# Fitting a nanobody to an NAD-dependent DNA ligase

How does a binder cover an oily surface while satisfying the charges around it? This site sets aromatic and aliphatic side chains beside aspartates, which are costly to shield from water unless they receive a polar partner. The target is an NAD-dependent DNA ligase from Bacillales, possibly just one domain of it. Every structure and outcome here is a model's prediction, not an experimental measurement.

Target sequence: MINKDNSEIIFFSDPVENLTHPFYKKQIVFTGALSTMTRSEASKQVKAYGGYLQGAVTQHTDFVVLGNKRRGISAKQHKAEQLIREGQDIQILIEDDFLWLISIPKKDDK

Starting nanobody: QVQLVETGGGLVQPGGSLRLSCTASGFTVRDEFMTWYRQAPGKQRELVAVIFRYGSRTNYTDSVRGRFTISRDNTKNMVYLQMNSLKPEDTAVYYCNVPRGDSWGQGTQVTVSS

Backbone model:
Amino acid sequence: MINKDNSEIIFFSDPVENLTHPFYKKQIVFTGALSTMTRSEASKQVKAYGGYLQGAVTQHTDFVVLGNKRRGISAKQHKAEQLIREGQDIQILIEDDFLWLISIPKKDDK
Amino acid sequence: QVQLVETGGGLVQPGGSLRLSCTASGFTVRDEFMTWYRQAPGKQRELVAVIFRYGSRTNYTDSVRGRFTISRDNTKNMVYLQMNSLKPEDTAVYYCNVPRGDSWGQGTQVTVSS
């Protein structure tokens, strides 16, 4: 008899209960306009995966998302790069990285 | 041109180990968000592991956490998947992927046979 616990395929699909999603319990800052969605739509996606939106980059920031319509290096990006040079564990994401993270397929049925 | 080639698959007994390699050309793996996926017969392709741009931040699907390790070697422009404590349910074709470029390798077969 096959153990049903071992037959489950696990997807990033429920941000409150999915502890493996990279955004879960993480602090995310956006900078620069996104080319694919509004800031409000992007914020809803982060919250759906259990992440927290921040308006400024701090030493507690986990991710800084660079929108494709950004014009040069923003103050937020400069601050993030400074903190990274100081040893903070901050990950810069381009817009395509963000899109991939929020588009991970859900388990539909089985 | 972006190209990805997976190697290191094979037949192994339960509890065994394998290291998969992903050789990248046409881009630098240090600058890329890199992933491993797997697809078992008759199932959808599922995410296994991710390594983020710059540095060593990683994440794993729950079924492999603590057994599999994704890493990269910037001098060889390669990404690895170390698979320990292998189980029959790990049997699949394994693919590395560069999501930004929508690039996939051809895959390498891993068979864990009891």
């Amino acid at each position: 008899m096959i153990n049903k616990d071992n037959s489950e395929i696990i997807f990033f699909s429920d941000p409150v209960e999915n502890l493996t999603h990279p955004f879960y319990k993480k602090q995310i800052v956006f900078t620069g306009a996104l080319s694919t969605m509004t800031r409000s739509e992007a914020s809803k996606q982060v919250k759906a995966y259990g992440g927290y939106l921040q308006g400024a980059v701090t030493q507690h920031t986990d991710f800084v998302v660079l929108g494709n319509k950004r014009r040069g290096i923003s103050a937020k990006q400069h601050k993030a790069e400074q903190l990274i040079r100081e040893g903070q564990d901050i990950q810069i994401l381009i817009e395509d990285d963000f899109l991939w993270l929020i588009s991970i397929p859900k388990k539909d049925d089985k | 041109q972006v190209q990805l080639v997976e190697t290191g698959g094979g037949l192994v007994q339960p509890g065994g180990s394998l290291r998969l390699s992903c050789t990248a050309s046409g881009f630098t793996v240090r600058d890329e968000f890199m992933t491993w996926y797997r697809q078992a017969p008759g199932k959808q392709r599922e995410l296994v592991a991710v390594i983020f741009r710059y540095g060593s931040r990683t994440n794993y699907t729950d079924s492999v956490r603590g057994r599999f390790t994704i890493s990269r070697d910037n001098t060889k422009n390669m990404v690895y998947l170390q698979m320990n404590s292998l189980k029959p349910e790990d049997t699949a074709v394994y693919y590395c992927n560069v999501p930004r470029g929508d690039s996939w390798g051809q895959g390498t077969q891993v068979t864990v046979s009891s």

Numbering runs sequentially along each chain, without an antibody numbering scheme. At the start, the binder's F33, T35, Y37, L47, V50 and P99 surround the target's W100, while its CDR2 loop reaches the target's strands and nearby aspartates. Each round changes the incumbent, the best design so far, and is judged against it. Changes carry forward only when the incumbent is replaced.

## Round 1: Y54G and R57S

Problem: Rate Y54G with R57S, both in CDR2: helps, hurts, or neutral?

Solution: The pair hurts predicted binding, leaving no reliable pose. The binder's Y54 only grazes the target's Q91, but its R57 forms salt bridges with the target's D62 and D89. Short, uncharged serine cannot replace these, making it the likelier culprit, though neither change is tested alone.

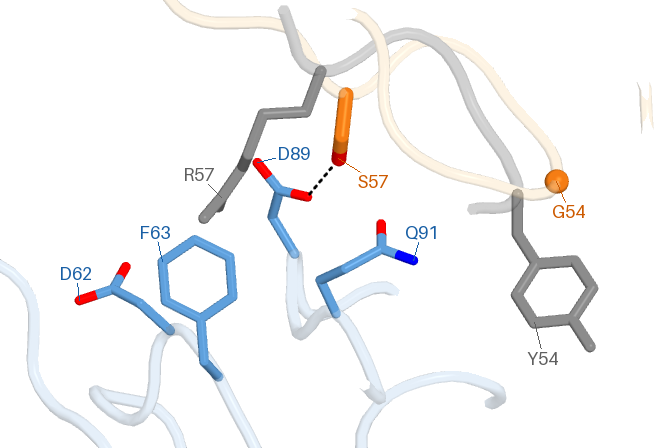
R57S and Y54G near the target's D62, F63, D89 and Q91, with old side chains gray, new ones orange and target residues blue. Only one of the repeated predictions is pictured each time, with dashes for its possible hydrogen bonds; the description keeps to bonds found in a majority of the models.

## Round 2: R100F

Problem: Does R100F, in CDR3, sacrifice predicted binding strength?

Solution: Yes, and the model no longer places the binder confidently. The binder's R100 rests against the target's I94. Phenylalanine might seem a natural partner for isoleucine, so that contact does not explain the loss in this design.

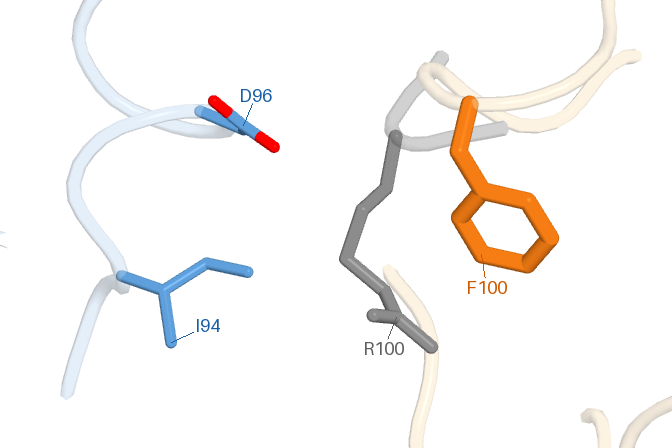
R100F, laid onto the earlier pose, near the target's I94 and D96.

## Round 3: R53K, Y54L, R57G and P99G

Problem: Do R53K, Y54L, R57G and P99G leave predicted binding unchanged?

Solution: No, it goes down, with no dependable pose. Lysine keeps the charge that the binder's R53 offers the target's D97, but the glycines remove both R57's salt bridges and P99's ring from beside the target's W100. Glycine may also loosen the loops. We cannot apportion the blame.

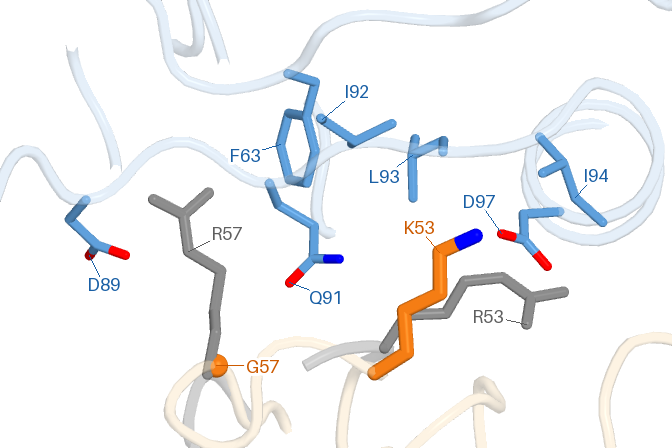
R53K and R57G, laid onto the earlier pose, near the target's F63, D89, Q91 and D97.

## Round 4: F52L, R53E, N59D and P99T

Problem: Rate F52L, R53E, N59D and P99T together: helps, hurts, or neutral?

Solution: They hurt in the model, and the pose becomes uncertain. The binder's F52 lies against the target's P22, F63, Q91, L93 and L101, a patch leucine probably fills less well. R53E also sets an acid where the target's D97 had a positive partner. Either could contribute, as could the remaining changes.

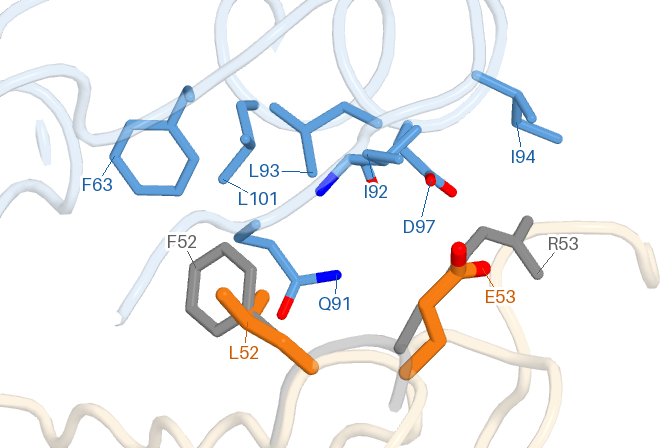
F52L and R53E, laid onto the earlier pose, near the target's F63, L93, D97 and L101.

## Round 5: F52N, Y54H, R57Q and R100A

Problem: Do F52N, Y54H, R57Q and R100A sacrifice computed binding strength?

Solution: Yes, and no convincing pose emerges. Asparagine brings a polar amide to the oily patch under the binder's F52, while glutamine lacks the charge R57 offers the target's D62 and D89. Both are plausible liabilities, but neither is isolated.

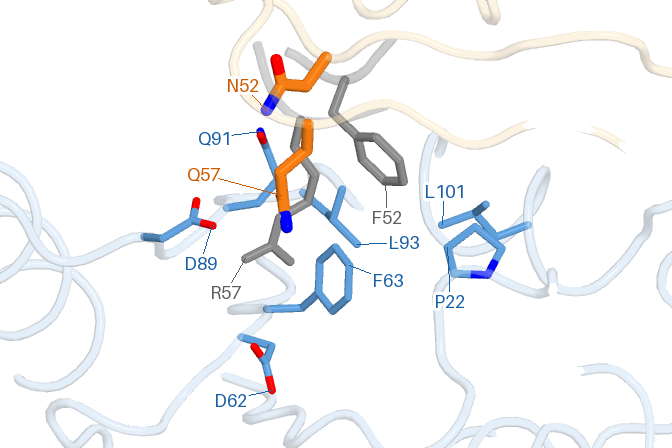
R57Q and F52N, laid onto the earlier pose, near the target's D62, F63, D89 and L93.

## Round 6: F33T

Problem: Does F33T, in CDR1, leave predicted binding unchanged?

Solution: No, it goes up, and this design becomes the incumbent. The binder's F33 presses against the target's D97, W100 and L101, whereas T33 hydrogen-bonds to D97. A carboxylate probably prefers a hydroxyl neighbour to a nonpolar ring. The pose also shifts, and the binder's F52 loses touch with the target's F63.

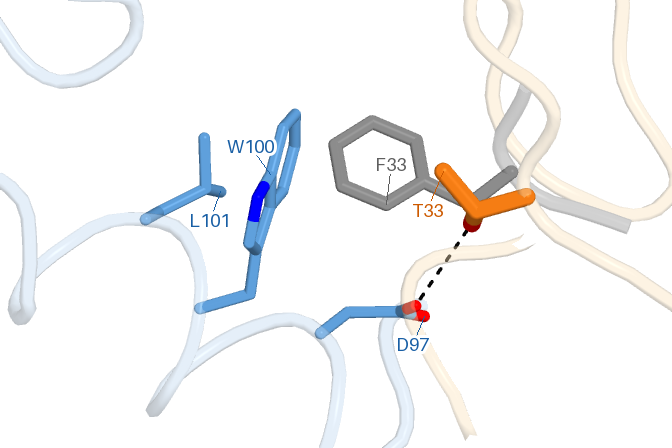
F33T beside the target's D97, W100 and L101.

## Round 7: R57E

Problem: Rate R57E, in CDR2: helps, hurts, or neutral?

Solution: It hurts predicted binding severely, leaving no trustworthy pose. Besides bridging to the target's D62 and D89, the binder's R57 hydrogen-bonds to the D89 backbone and leans on F63 and Q91. Glutamate would be repelled by those acids. Since the earlier uncharged replacements also accompany losses, the arginine itself appears valuable.

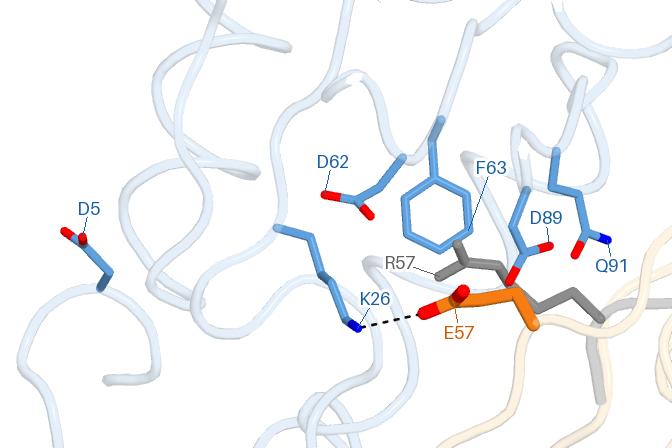
R57E near the target's K26, D62, F63, D89 and Q91.

## Round 8: F52Y and S56D

Problem: Do F52Y and S56D, both in CDR2, sacrifice predicted binding strength?

Solution: Yes, heavily, and the binder's placement becomes doubtful. Tyrosine adds a hydroxyl where the binder's F52 meets the target's Q91, L93 and L101, perhaps crowding the patch. The binder's S56 merely brushes the target's Q91, but aspartate adds negative charge to a loop facing acids. Either could be responsible.

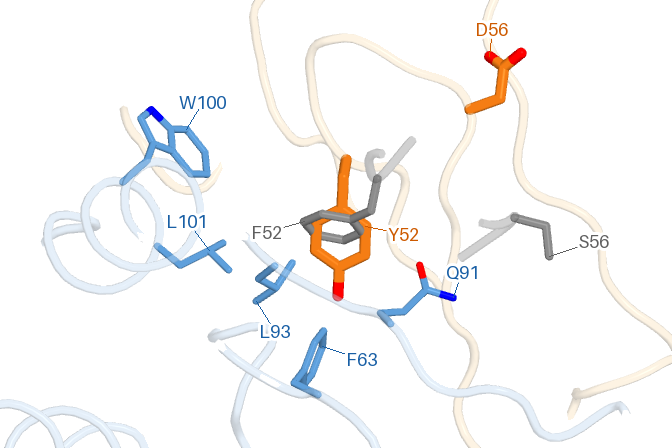
F52Y and S56D near the target's F63, Q91, L93 and L101.

## Round 9: R53M

Problem: Does R53M, in CDR2, leave computed binding unchanged?

Solution: No, it falls sharply, with no reliable pose. The binder's R53 makes a backbone hydrogen bond with the target's Q91, lies along I94 and forms a salt bridge with D97. Methionine could plausibly keep the backbone bond and the packing, so the charged tip is probably what is missed.

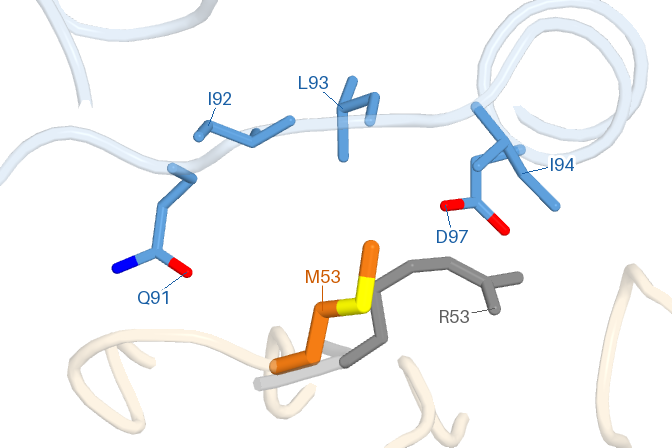
R53M beside the target's Q91, I94 and D97.

## Round 10: V50F and G101Y

Problem: Rate V50F in CDR2 with G101Y in CDR3: helps, hurts, or neutral?

Solution: The pair helps predicted binding and gives us a new incumbent. The binder's V50 reaches only the target's W100, while F50 also reaches P22, L101 and I104, apparently filling spare hydrophobic space. The binder's position 101 has no stable contact before or after, though an indirect contribution remains possible. As the pose shifts, the binder's F52 regains the target's F63, and R57 slips off the target's Q91.

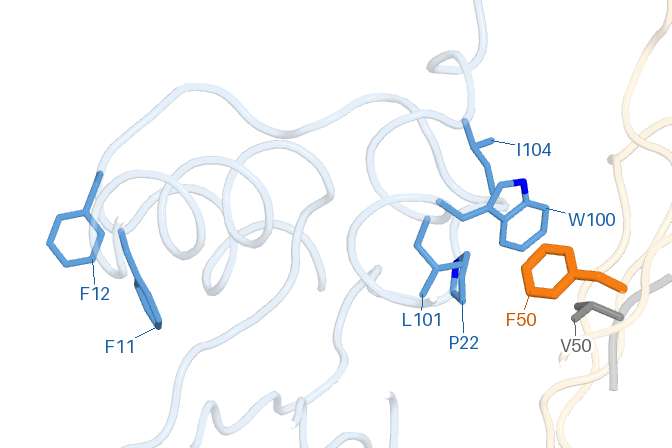
V50F among the target's F12, P22, W100, L101 and I104.

## Round 11: D102G

Problem: Does D102G, in CDR3, sacrifice predicted binding strength?

Solution: No, strength is roughly preserved, and the incumbent stays. Neither residue makes lasting contact with the target, so there is apparently little to lose or gain directly.

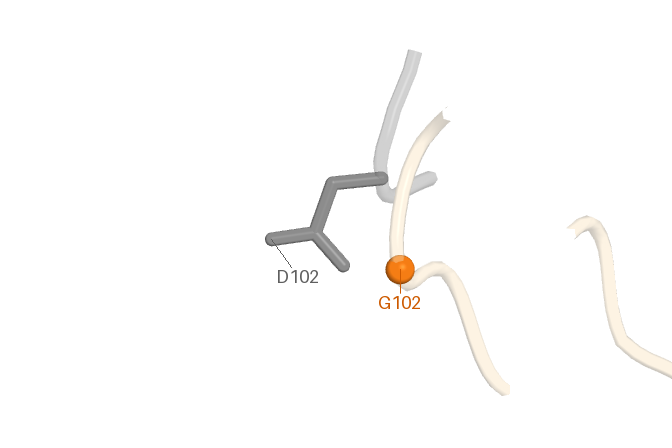
D102G, with no target residue close enough to draw.

## Round 12: T33S, F50M, F52L and R57P

Problem: Do T33S, F50M, F52L and R57P leave modelled binding unchanged?

Solution: No, it drops steeply, and no credible pose remains. Serine could retain the hydrogen bond to the target's D97, but both rings on the hydrophobic patch disappear. Proline also removes the salt bridges to the target's D62 and D89 and constrains the backbone. The damage may well be shared.

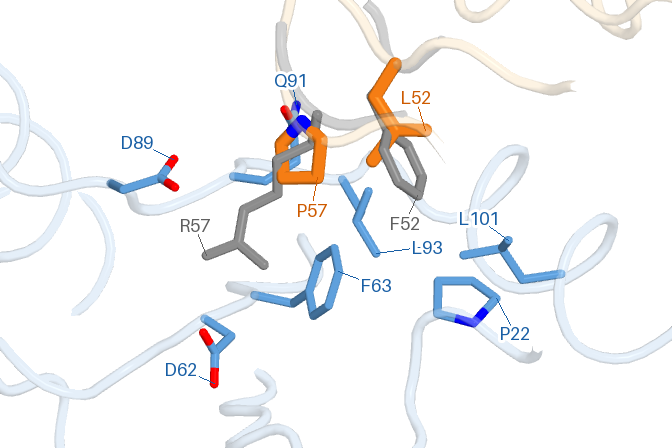
R57P and F52L, laid onto the earlier pose, near the target's D62, F63, D89 and L93.

## Round 13: F52H

Problem: Rate F52H, in CDR2: helps, hurts, or neutral?

Solution: It hurts badly in the prediction, and the pose is unresolved. The binder's F52 covers the target's P22, F63, Q91, L93 and L101. Histidine is also flat and aromatic, but smaller and more polar. Together with the leucine, asparagine and tyrosine variants, this suggests a close fit for a wholly nonpolar ring.

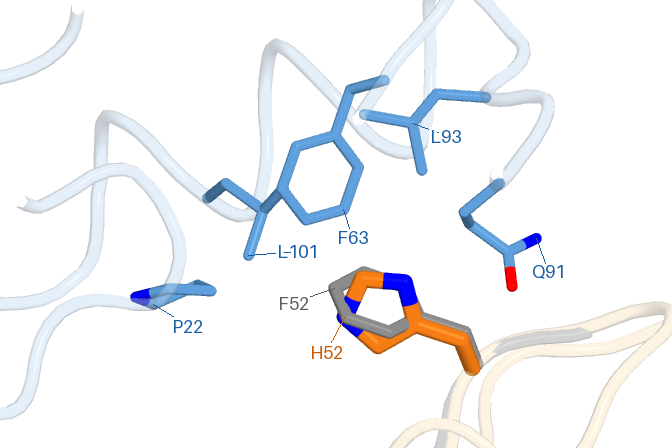
F52H, laid onto the earlier pose, among the target's P22, F63, Q91, L93 and L101.

## Round 14: D31E and R100F

Problem: Do D31E in CDR1 and R100F in CDR3 sacrifice predicted binding strength?

Solution: Yes, it declines. The binder's position 31 makes no persistent contact either way. Its R100 now rests on the target's D96, and F100 does likewise, bringing a ring to an acid without finding an oily partner. The binder's Y37 also loses its hydrogen bond to the target's W100. Both effects may matter, though D31E cannot be excluded.

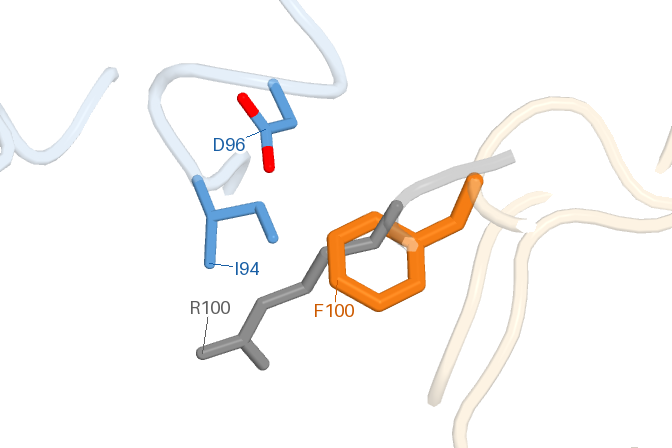
R100F near the target's I94 and D96.

## Round 15: F50M and R53H

Problem: Do F50M and R53H, both in CDR2, leave predicted binding unchanged?

Solution: No, it falls a long way, without a dependable pose. Flexible methionine replaces the ring against the target's P22, W100, L101 and I104. Histidine, short and mostly neutral, is unlikely to preserve the salt bridge to the target's D97. That echoes R53M, but the pairing obscures methionine's own effect at position 50.

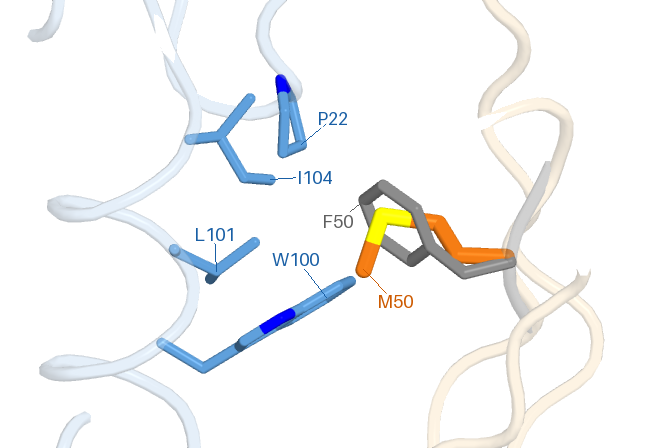
F50M, laid onto the earlier pose, near the target's P22, W100, L101 and I104.

## Round 16: T33S, T35S, F52L and N59I

Problem: Rate T33S, T35S, F52L and N59I together: helps, hurts, or neutral?

Solution: They hurt computed binding greatly, leaving the pose in doubt. The serines trim methyl groups near the target's D97 and W100, and leucine again replaces the binder's F52. Isoleucine's side chain cannot reproduce N59's hydrogen bond to the target's T20 backbone. No single cause is separable.

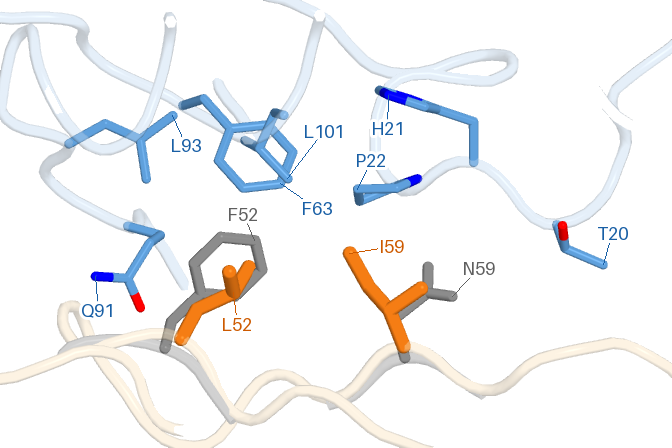
F52L and N59I, laid onto the earlier pose, near the target's T20, P22, F63 and L93.

## Round 17: S56T, N59H, R100F and D102G

Problem: Do S56T, N59H, R100F and D102G sacrifice predicted binding strength?

Solution: No, strength improves, and this variant becomes the incumbent. The binder's H59 keeps the hydrogen bond to the target's T20 backbone and extends its packing from P22 to T20 and H21. The binder's T56 just skims the target's Q91, and G102 has no stable contact. Where R100 rests only on the target's D96, F100 also meets I9, L99 and W100.

The pose shifts, bringing the binder's V2, F27 and E32 onto the target's I2, while L47 leaves the target's I104 and F52 leaves its P22. Why does R100F fare differently here? Perhaps the accompanying changes let the ring reach hydrophobic partners. D102G alone is predicted to be neutral, so credit belongs to the combination.

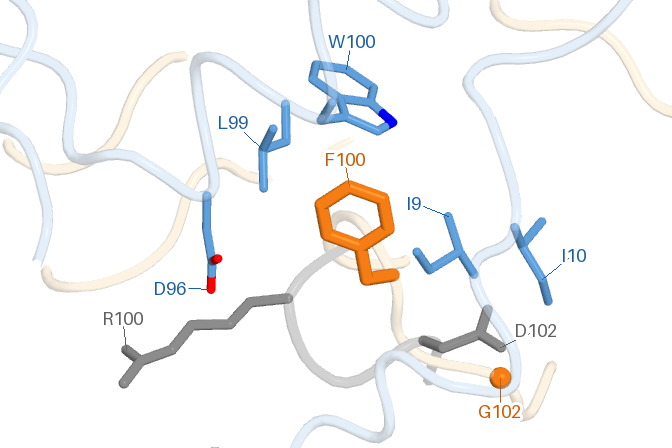
R100F and D102G, with the old binder laid onto the new pose, near the target's I9, D96, L99 and W100.

## Round 18: Y101F

Problem: Does Y101F, in CDR3, leave predicted binding unchanged?

Solution: Yes, essentially, so the incumbent keeps its tyrosine. The binder's Y101 now lies against the target's I2. F101 instead grazes the target's I9, and the binder's V2 also lets go of I2. Neither the hydroxyl nor these particular contacts seem essential.

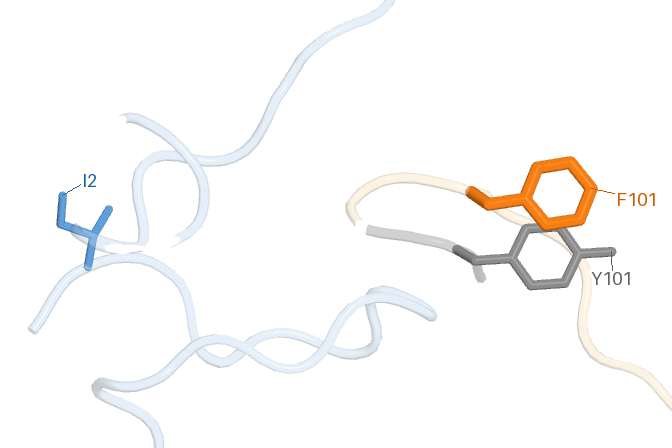
Y101F near the target's I2.

## What this target wants from a binder

The best design overall comes from round 17 and carries F33T, V50F, S56T, N59H, R100F, G101Y and D102G. Its predicted binding is far better than the starting design's, and its modelled interface is confident.

Final nanobody: QVQLVETGGGLVQPGGSLRLSCTASGFTVRDETMTWYRQAPGKQRELVAFIFRYGTRTHYTDSVRGRFTISRDNTKNMVYLQMNSLKPEDTAVYYCNVPFYGSWGQGTQVTVSS

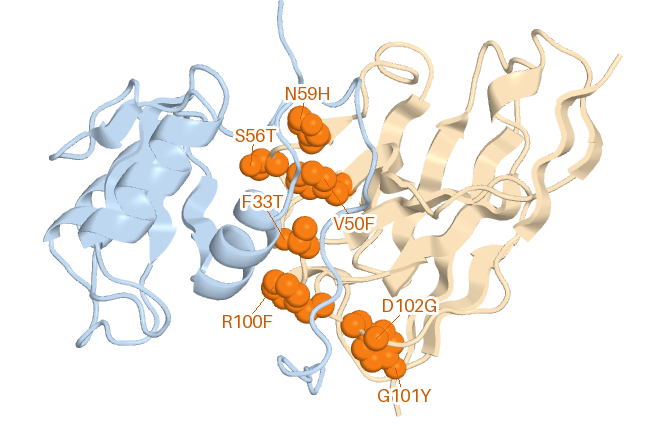
The whole final complex, with the target pale blue, the binder pale orange and side chains that differ from the start as orange spheres.

The predictions favor a nonpolar centre. The binder's F50 covers the target's F12, P22, W100 and L101, and its F52 covers F63, L93 and L101. The binder's T35, L47 and P99 also enclose the target's W100. Phenylalanine at binder position 100 is favored only in the context where it reaches the target's I9, L99 and W100.

Around that centre, the predictions favor polar partners: the binder's R57 for the target's D62 and D89, its R53 and the small hydroxyl-bearing T33 for the target's D97, and a hydrogen-bonding side chain such as H59 for the target's T20 backbone. Binder positions 101 and 102 appear more tolerant.

They argue against reversing the charge at binder position 57, removing it at 53, making the ring at 52 smaller or more polar, and setting a bulky nonpolar group against an aspartate where a polar partner could serve.